# Mutations at the interface of an antibody Fv with a HAD-IIIA family hydrolase

The starting design was an antibody Fv with a heavy-chain (HC) and a light-chain (LC) variable domain, modelled against a HAD-IIIA family hydrolase sequence from Bradyrhizobium. All structures and all changes in binding were computed rather than measured.

Target sequence: MKPVVFFDRDGVLNEDHGYLFEPGKLQWIEGAREAVKTVNDAGYLAFVVTNQSGVARGFYAEPDVEVLHRGMSDELAKVGARIDAFEYCPHHPNAVVAQYRVACVCRKPGPGMLRMLLGRMPSMSREAF

Starting design: VH: EVQLQESGPSLVKPSQTLSLTCSVTGDSITRSAWSWIRKFPGNKLEYMGYIAYQGDTLYHPSLKSRISITRDTSKNQYYLQLNSVTTEDTATYYCAREPLEYWGQGTSVTVSS VL: DIVLTQSPATLSVTPGDSVSLSCRASQSIRKSLHWYQQKSHESPRLLIKYATTLVSGIPSRFSGSGSGTDFTLSINSVETEDFGMYFCQQDYDDLDTFGGGTKLEIK

This is the structural model for those sequences.
């Protein structure tokens, strides 16, 4: 079983400029890409978990989040780093967008995104015990 | 580059409906959220409300009974309608994109007989 | 609703002075606090986003600090072009709100 590192996105990997969705406005925090590379080289899986309340508020859509995450992966690849999976929560109990007005377990600090990512991990290590 | 431009009447009589248009270029109004803000005489700003990319709206509670924000995606425009205006609605009206980095130039509206 | 209280209401200074403007939130808004300048007959101009991030094209004499409920906009060595209204704005809640403003005027 590979060990796992969970990264938050905004304010950890990229500068938190609020409701970031446009790839051209992405600013990496100094050393963040190298940190991901270090995690990769150490044999850890690297996962991102992020709340995206901008989707709930209707400031941008889920495809915008997915485009940004693909852009982040492309930029990481240029330095030989990777994120093994991204998960995001678009929900909020007070969402303006009706379809996201849900008290969802996927919103941090709830465990839903972590459970989804851990369920995607290979189970081979369980058998090795 | 996103640009916003307000248009509409500069003078409206009390009890009438104020109708303003925001024309957007450089971005699609089907992406992001689009707001109306006004500045009263005396330099007080009031956030009036917004329309989200899929058409849902949020309005200031004090305006909810008389405000409507709508859009026409084929024209890339969104609109403010404020019913039953009084002299207290005299203000400069701005359209803006959420988050509030891009603003129109503003349009001055006087409510007077 | 989240209330933003700005102080002082008016600040009279001489060009070259350094000043600090206060914005206090009625509840924690983390860093979801933004600062605007508005001069006569102009639209508001975003100066600082997310409490501390200077917007591209804004002079480096402007800086922001704070988080939670207490926020400060600092202007190091005020220039004559800086006189006007300053507003804080929050977007933490579903409804954005503005502070009442601080007027920066020449002494």
């Amino acid at each position: 079983m590979k060990p796992v590192v969970f990264f938050d996105r905004d304010g950890v990997l990229n500068e938190d400029h609020g409701y970031l969705f446009e790839p051209g406005k992405l600013q990496w925090i100094e050393g963040a890409r190298e940190a991901v590379k270090t995690v990769n080289d150490a044999g850890y899986l690297a996962f991102v978990v992020t709340n995206q309340s901008g989707v709930a508020r209707g400031f941008y859509a889920e495809p915008d989040v997915e485009v940004l995450h693909r852009g982040m992966s492309d930029e990481l690849a240029k330095v030989g780093a990777r994120i093994d999976a991204f998960e995001y929560c678009p929900h909020h109990p007070n969402a303006v967008v009706a379809q996201y007005r849900v008290a969802c377990v996927c919103r941090k600090p709830g465990p839903g995104m972590l459970r989804m990512l851990l369920g995607r991990m290979p189970s081979m290590s369980r058998e090795a015990f | 580059e996103v640009q916003l431009q307000e248009s509409g009447p500069s003078l409206v009589k009390p009890s009438q409906t104020l109708s303003l248009t925001c024309s957007v270029t450089g971005d699609s109004i089907t992406r992001s959220a689009w707001s109306w803000i006004r500045k009263f005489p005396g330099n007080k700003l009031e956030y009036m409300g917004y329309i989200a990319y899929q058409g849902d709206t949020l309005y200031h509670p004090s305006l909810k009974s008389r405000i409507s924000i709508t859009r026409d995606t084929s024209k890339n425009q969104y609109y403010l309608q404020l019913n039953s205006v009084t002299t207290e609605d005299t203000a400069t009206y701005y359209c803006a994109r959420e988050p509030l980095e891009y603003w129109g130039q503003g349009t001055s509206v006087t409510v007077s007989s | 609703d989240i209330v933003l209280t700005q102080s002082p209401a008016t600040l009279s200074v001489t060009p070259g002075d350094s000043v600090s403007l206060s914005c206090r939130a009625s509840q924690s808004i983390r860093k979801s606090l933004h600062w605007y300048q508005q001069k006569s007959h102009e639209s508001p101009r975003l100066l600082i986003k997310y409490a501390t991030t200077l917007v591209s094209g804004i002079p480096s004499r402007f800086s922001g600090s704070g988080s939670g409920t207490d926020f400060t906009l600092s202007i190091n060595s005020v220039e004559t072009e800086d006189f006007g209204m300053y507003f804080c704005q929050q977007d933490y809640d579903d409804l954005d709100t503005f502070g009442g403003g601080t007027k920066l005027e020449i002494k």

Numbering is sequential along each chain and follows no antibody scheme. Binder residues carry HC or LC, and residues without a chain label belong to the target.

In the starting model, CDR-H2 lay across target G58 to A61 and the loop bearing V96 to A98, while HC A33, HC Y50 and HC E98 surrounded F59. CDR-L3 engaged Y19 and R57, and CDR-L2 rested on the loop from D16 to G18. HC E101 formed a salt bridge with K25.

## Positions facing F59 and H17

Trial 1 introduced HC Y50→W in CDR-H2, and the variant's predicted affinity decreased sharply. The tyrosine had hydrogen-bonded to the backbone of target R57 and packed against F59 and V96. With tryptophan, no reliable binding arrangement emerged. The larger ring, which lacks the hydroxyl, may have fitted this site poorly.

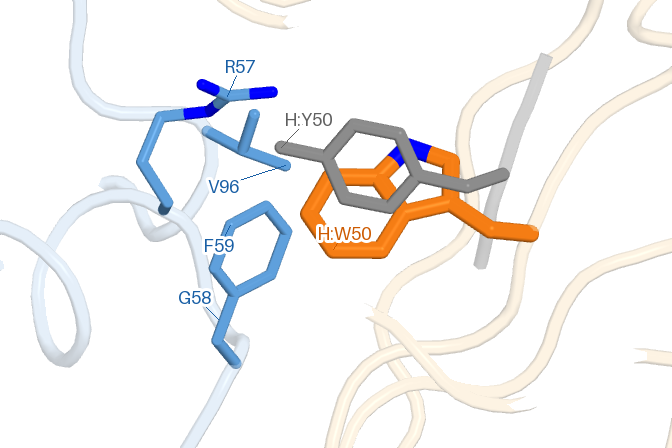
HC Y50→W near target R57, G58, F59 and V96, with the old side chain in gray, the new one in orange and target residues in blue. Each close-up shows one of several predicted models, with close polar atoms joined by dashes; the description keeps to bonds found in a majority of the models.

Trial 2 combined HC A33→I in CDR-H1 with LC K49→N in the framework. In simulations, the variant was predicted to bind far less favorably than the best design so far. The alanine had rested against target F59 and the lysine against H17, but the variant could not be placed with confidence. A branched isoleucine might have crowded F59, although this trial could not separate the two mutations.

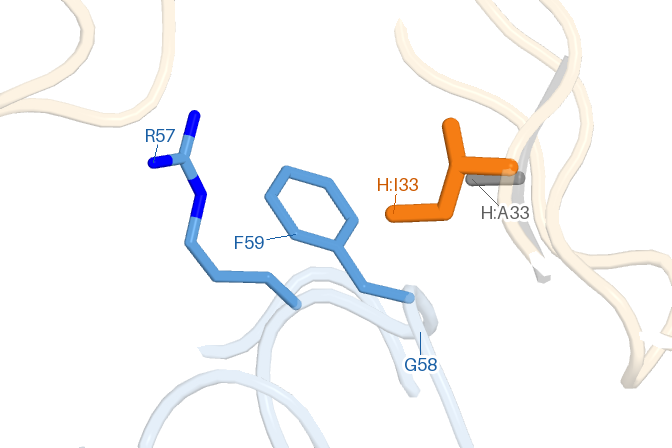
HC A33→I near target R57, G58 and F59, with the variant superimposed on the earlier design's pose.

## R57 and the rim of the interface

In trial 3, the computed outcome of LC D96→P in CDR-L3 was no real change in binding. The aspartate had formed a salt bridge with target R57, which proline only grazed, and HC Q54 lost contact with V97. The charge pair seemed dispensable, perhaps because other binder groups also held R57.

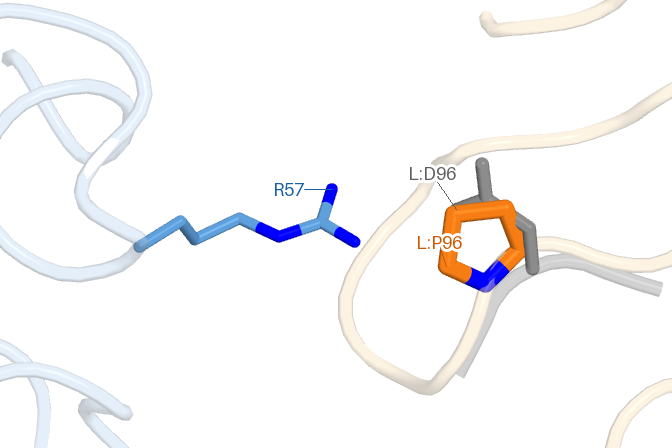
LC D96→P beside target R57.

In trial 4, predicted binding after HC A52→S in CDR-H2 was on par with that of the best design so far. Both small side chains packed against target G58. Elsewhere, HC R31 gained a salt bridge with D64, while HC Q54 left V97 and HC D56 lost its hydrogen bond to the A98 backbone. These changes may have offset one another.

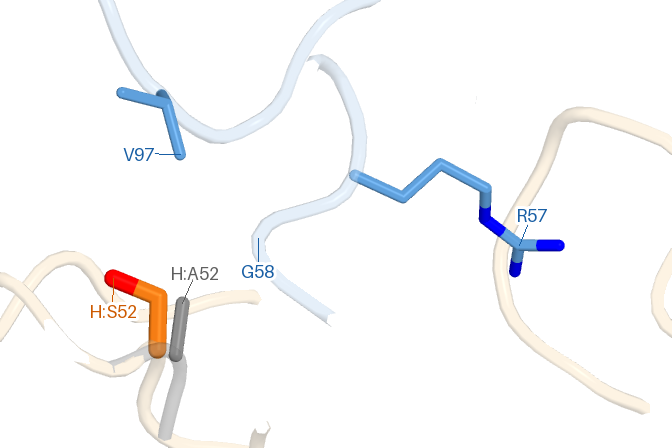
HC A52→S near target R57, G58 and V97.

Trial 5 tested HC Y102→S in CDR-H3, which was expected to leave affinity intact. The tyrosine had only brushed target K25, and serine made no lasting contact, so there was probably little to lose. HC D56 replaced HC Q54 against V97, and LC Y50 no longer packed on D16.

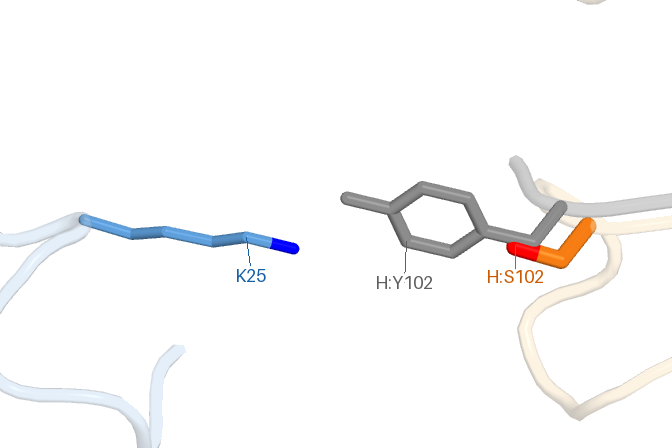
HC Y102→S near target K25.

In trial 6, the HC D56→I variant seemed, in the model, to bind about as strongly as the best design so far. This CDR-H2 aspartate had packed against target V96 and hydrogen-bonded to the A98 backbone. Isoleucine, despite being nonpolar, merely skimmed G58, V96 and V97, and the binder shifted. HC R31 reached F21 and HC A52 reached F59, while HC Y50, HC Y53 and HC Q54 lost contact with V96, G58 and V97, respectively. None of the mutations tried up to this point was retained.

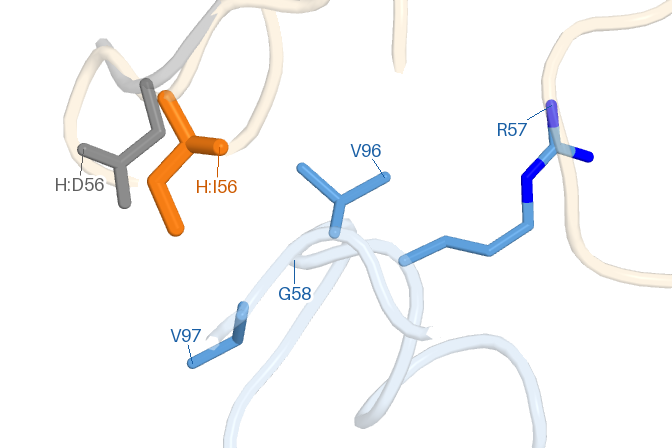
HC D56→I near target R57, G58, V96 and V97, with the old binder superimposed on the new pose.

## The CDR3 loops and the light-chain face

Trial 7 paired HC E98→F in CDR-H3 with LC D93→W in CDR-L3, and predicted affinity increased. The glutamate had touched only target F59, whereas phenylalanine packed against Y19, F21 and F59, an aromatic patch that plausibly suited a ring better than a charge. LC D93 had made a backbone hydrogen bond to R57, and the tryptophan instead lay against S53, R57, H92 and N94. HC R31 also paired with D64, HC Y53 reached V97 and hydrogen-bonded to the V55 backbone, and HC P99 left Y19. Neither mutation could be credited alone, and both were carried forward.

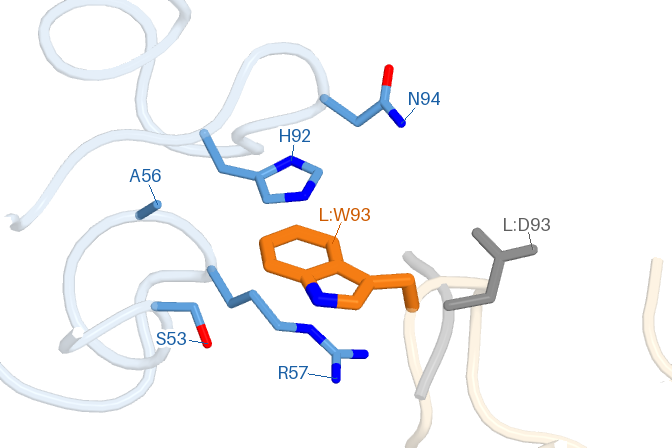
LC D93→W near target S53, A56, R57, H92 and N94.

Trial 8 applied LC K49→N by itself, and the variant was predicted to bind more favorably than the best design so far. Lysine had simply packed against target H17, whereas the shorter, neutral asparagine hydrogen-bonded to its backbone. That bond may have outweighed the loss of hydrogen bonds from HC Y102 to K25 and from LC T53 to H17. The mutation was retained. The result also pointed to HC A33→I as the likelier cause of the loss in trial 2, although the background had since changed.

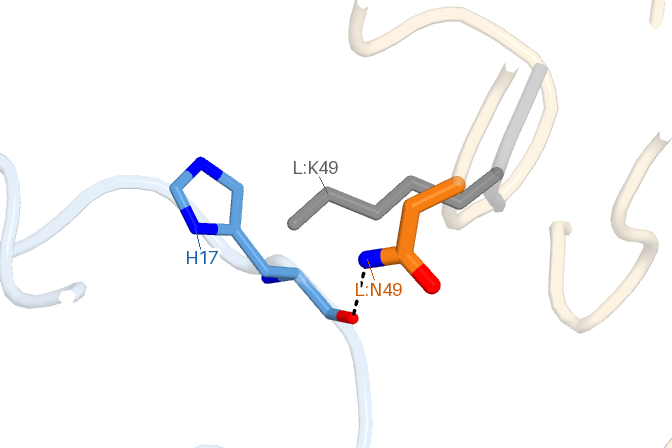
LC K49→N beside target H17.

In trial 9, the modelled outcome of LC T53→L in CDR-L2 was essentially unchanged binding. Leucine packed against target H17 as threonine had, and its extra nonpolar surface found no new partner. Threonine was kept.

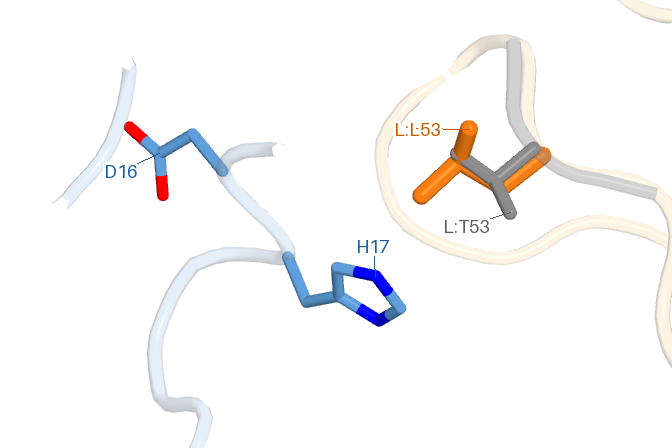
LC T53→L near target D16 and H17.

In trial 10, computed binding after LC W93→E matched that of the best design so far. Tryptophan had covered target R57, H92 and N94, while glutamate made only glancing contact with R57 and formed no salt bridge. The tryptophan stayed, but its packing appeared to add little, which suggested that HC F98 had supplied much of the gain in trial 7.

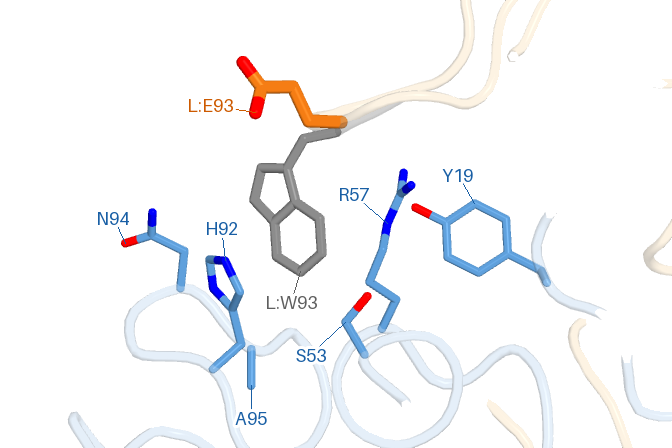
LC W93→E near target Y19, S53, R57, H92, N94 and A95.

Trial 11 combined LC Y50→W in CDR-L2 with LC D91→T in CDR-L3, which together were expected to lower affinity. Tryptophan kept the packing on target D16, H17 and G18 and extended it to Y19, but lacked the tyrosine's hydrogen bond to D16. Threonine made backbone hydrogen bonds to Y19 and R57, but lost the aspartate's packing against Y19. Either loss could have mattered, and the pair was discarded.

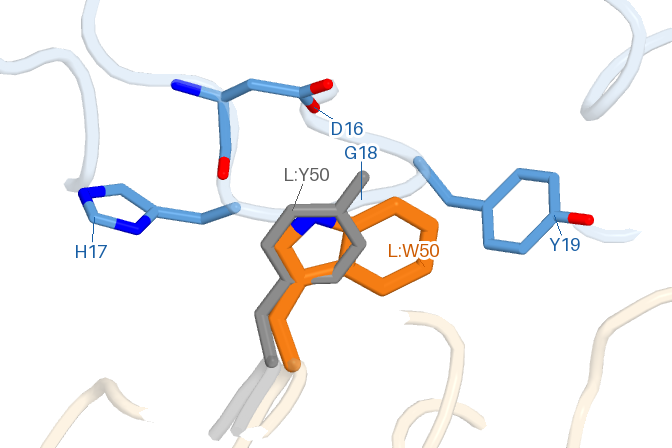
LC Y50→W near target D16, H17, G18 and Y19.

## The surface around F21, R57 and F59

In trial 12, the HC Y50→K variant appeared, by prediction, to bind far less strongly than the best design so far. Lysine preserved the hydrogen bond to the target R57 backbone but not the packing against F59 and V96. LC Y50 also lost its bond to D16, LC D91 its packing on Y19, and LC D94 its backbone bond to R57. Together with trial 1, this implied that the site needed a ring of tyrosine's size and shape, and that the hydrogen bond alone was insufficient.

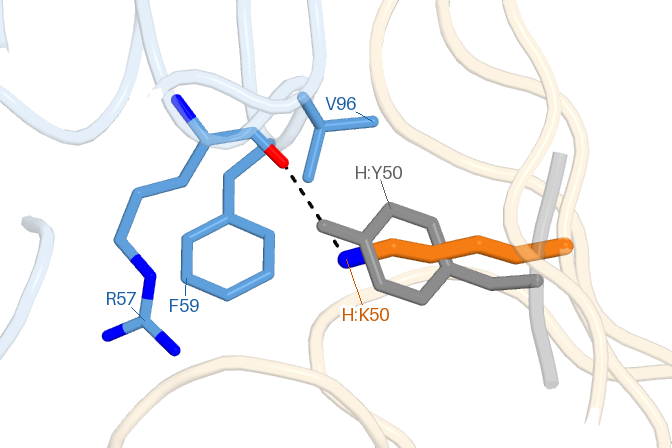
HC Y50→K near target R57, F59 and V96.

Trial 13 introduced HC S32→V in CDR-H1, and the variant's predicted affinity rose. Serine had hydrogen-bonded to the backbone of target F59, whereas valine packed against F21. Covering that ring with a small nonpolar side chain was probably worth more than the polar contact, and the mutation was carried forward.

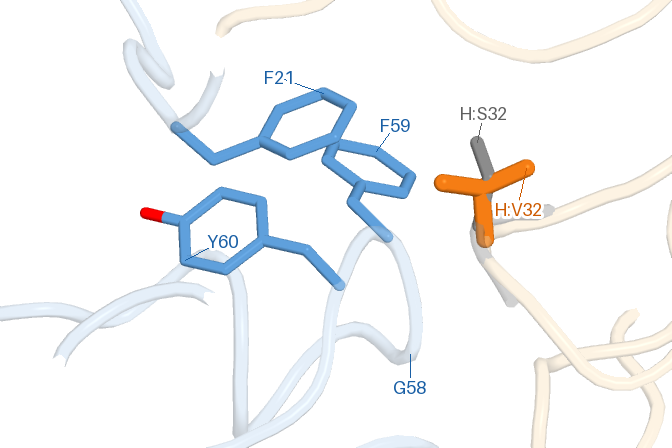
HC S32→V near target F21, G58, F59 and Y60.

Trial 14 combined HC F98→A with LC W93→D, and the variant's computed binding was much less favorable than that of the best design so far. Alanine still touched target F59 but no longer reached Y19 or F21, and aspartate gave up the tryptophan's packing for a marginal contact with R57. HC V32 gained contact with F59 and HC R97 paired with E22, while LC T53 left H17. Because an acidic residue at LC 93 had been tolerated in trial 10, removal of the phenylalanine was the more probable cause.

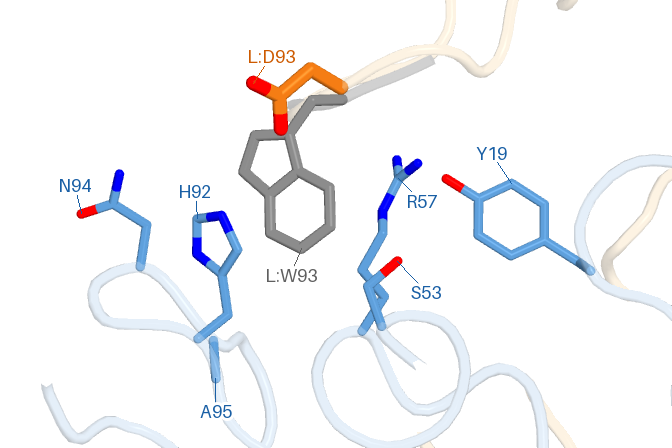
LC W93→D near target Y19, S53, R57, H92, N94 and A95.

## The interface as a whole

The best design overall came from trial 13 and carried HC S32→V, HC E98→F, LC K49→N and LC D93→W. It was predicted to bind far better than the starting design, and its interface was modelled with confidence.

Final design: VH: EVQLQESGPSLVKPSQTLSLTCSVTGDSITRVAWSWIRKFPGNKLEYMGYIAYQGDTLYHPSLKSRISITRDTSKNQYYLQLNSVTTEDTATYYCARFPLEYWGQGTSVTVSS VL: DIVLTQSPATLSVTPGDSVSLSCRASQSIRKSLHWYQQKSHESPRLLINYATTLVSGIPSRFSGSGSGTDFTLSINSVETEDFGMYFCQQDYWDLDTFGGGTKLEIK

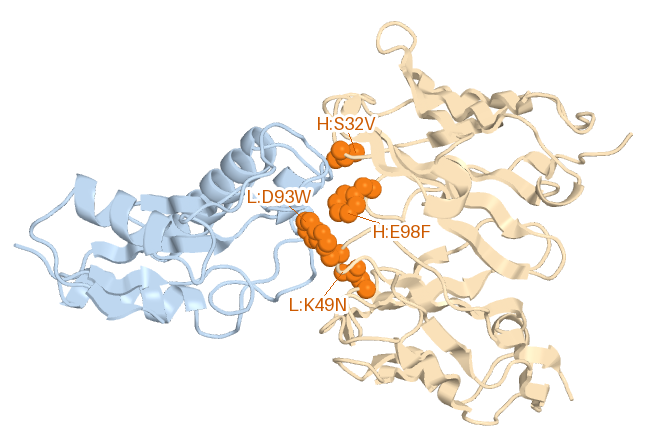
The whole final complex, with the target in pale blue, the binder in pale orange and side chains that differ from the start as orange spheres.

The predictions favored nonpolar coverage of the target's aromatic patch of Y19, F21 and F59, with phenylalanine at HC 98 and valine at HC 32. They favored tyrosine at HC 50, bridging the R57 backbone, F59 and V96, and probably a small residue at HC 33. On the light chain, they favored a short, neutral hydrogen-bonding side chain at LC 49 for the H17 backbone, with LC Y50 and LC D91 left in place. HC 52, HC 56, HC 102, LC 53, LC 93 and LC 96 tolerated the substitutions tried, so neither the salt bridge to R57 nor a large ring beside it appeared essential. The predictions argued most strongly against tryptophan or lysine at HC 50 and, on evidence from paired mutations, against added bulk at HC 33 or loss of the ring at HC 98.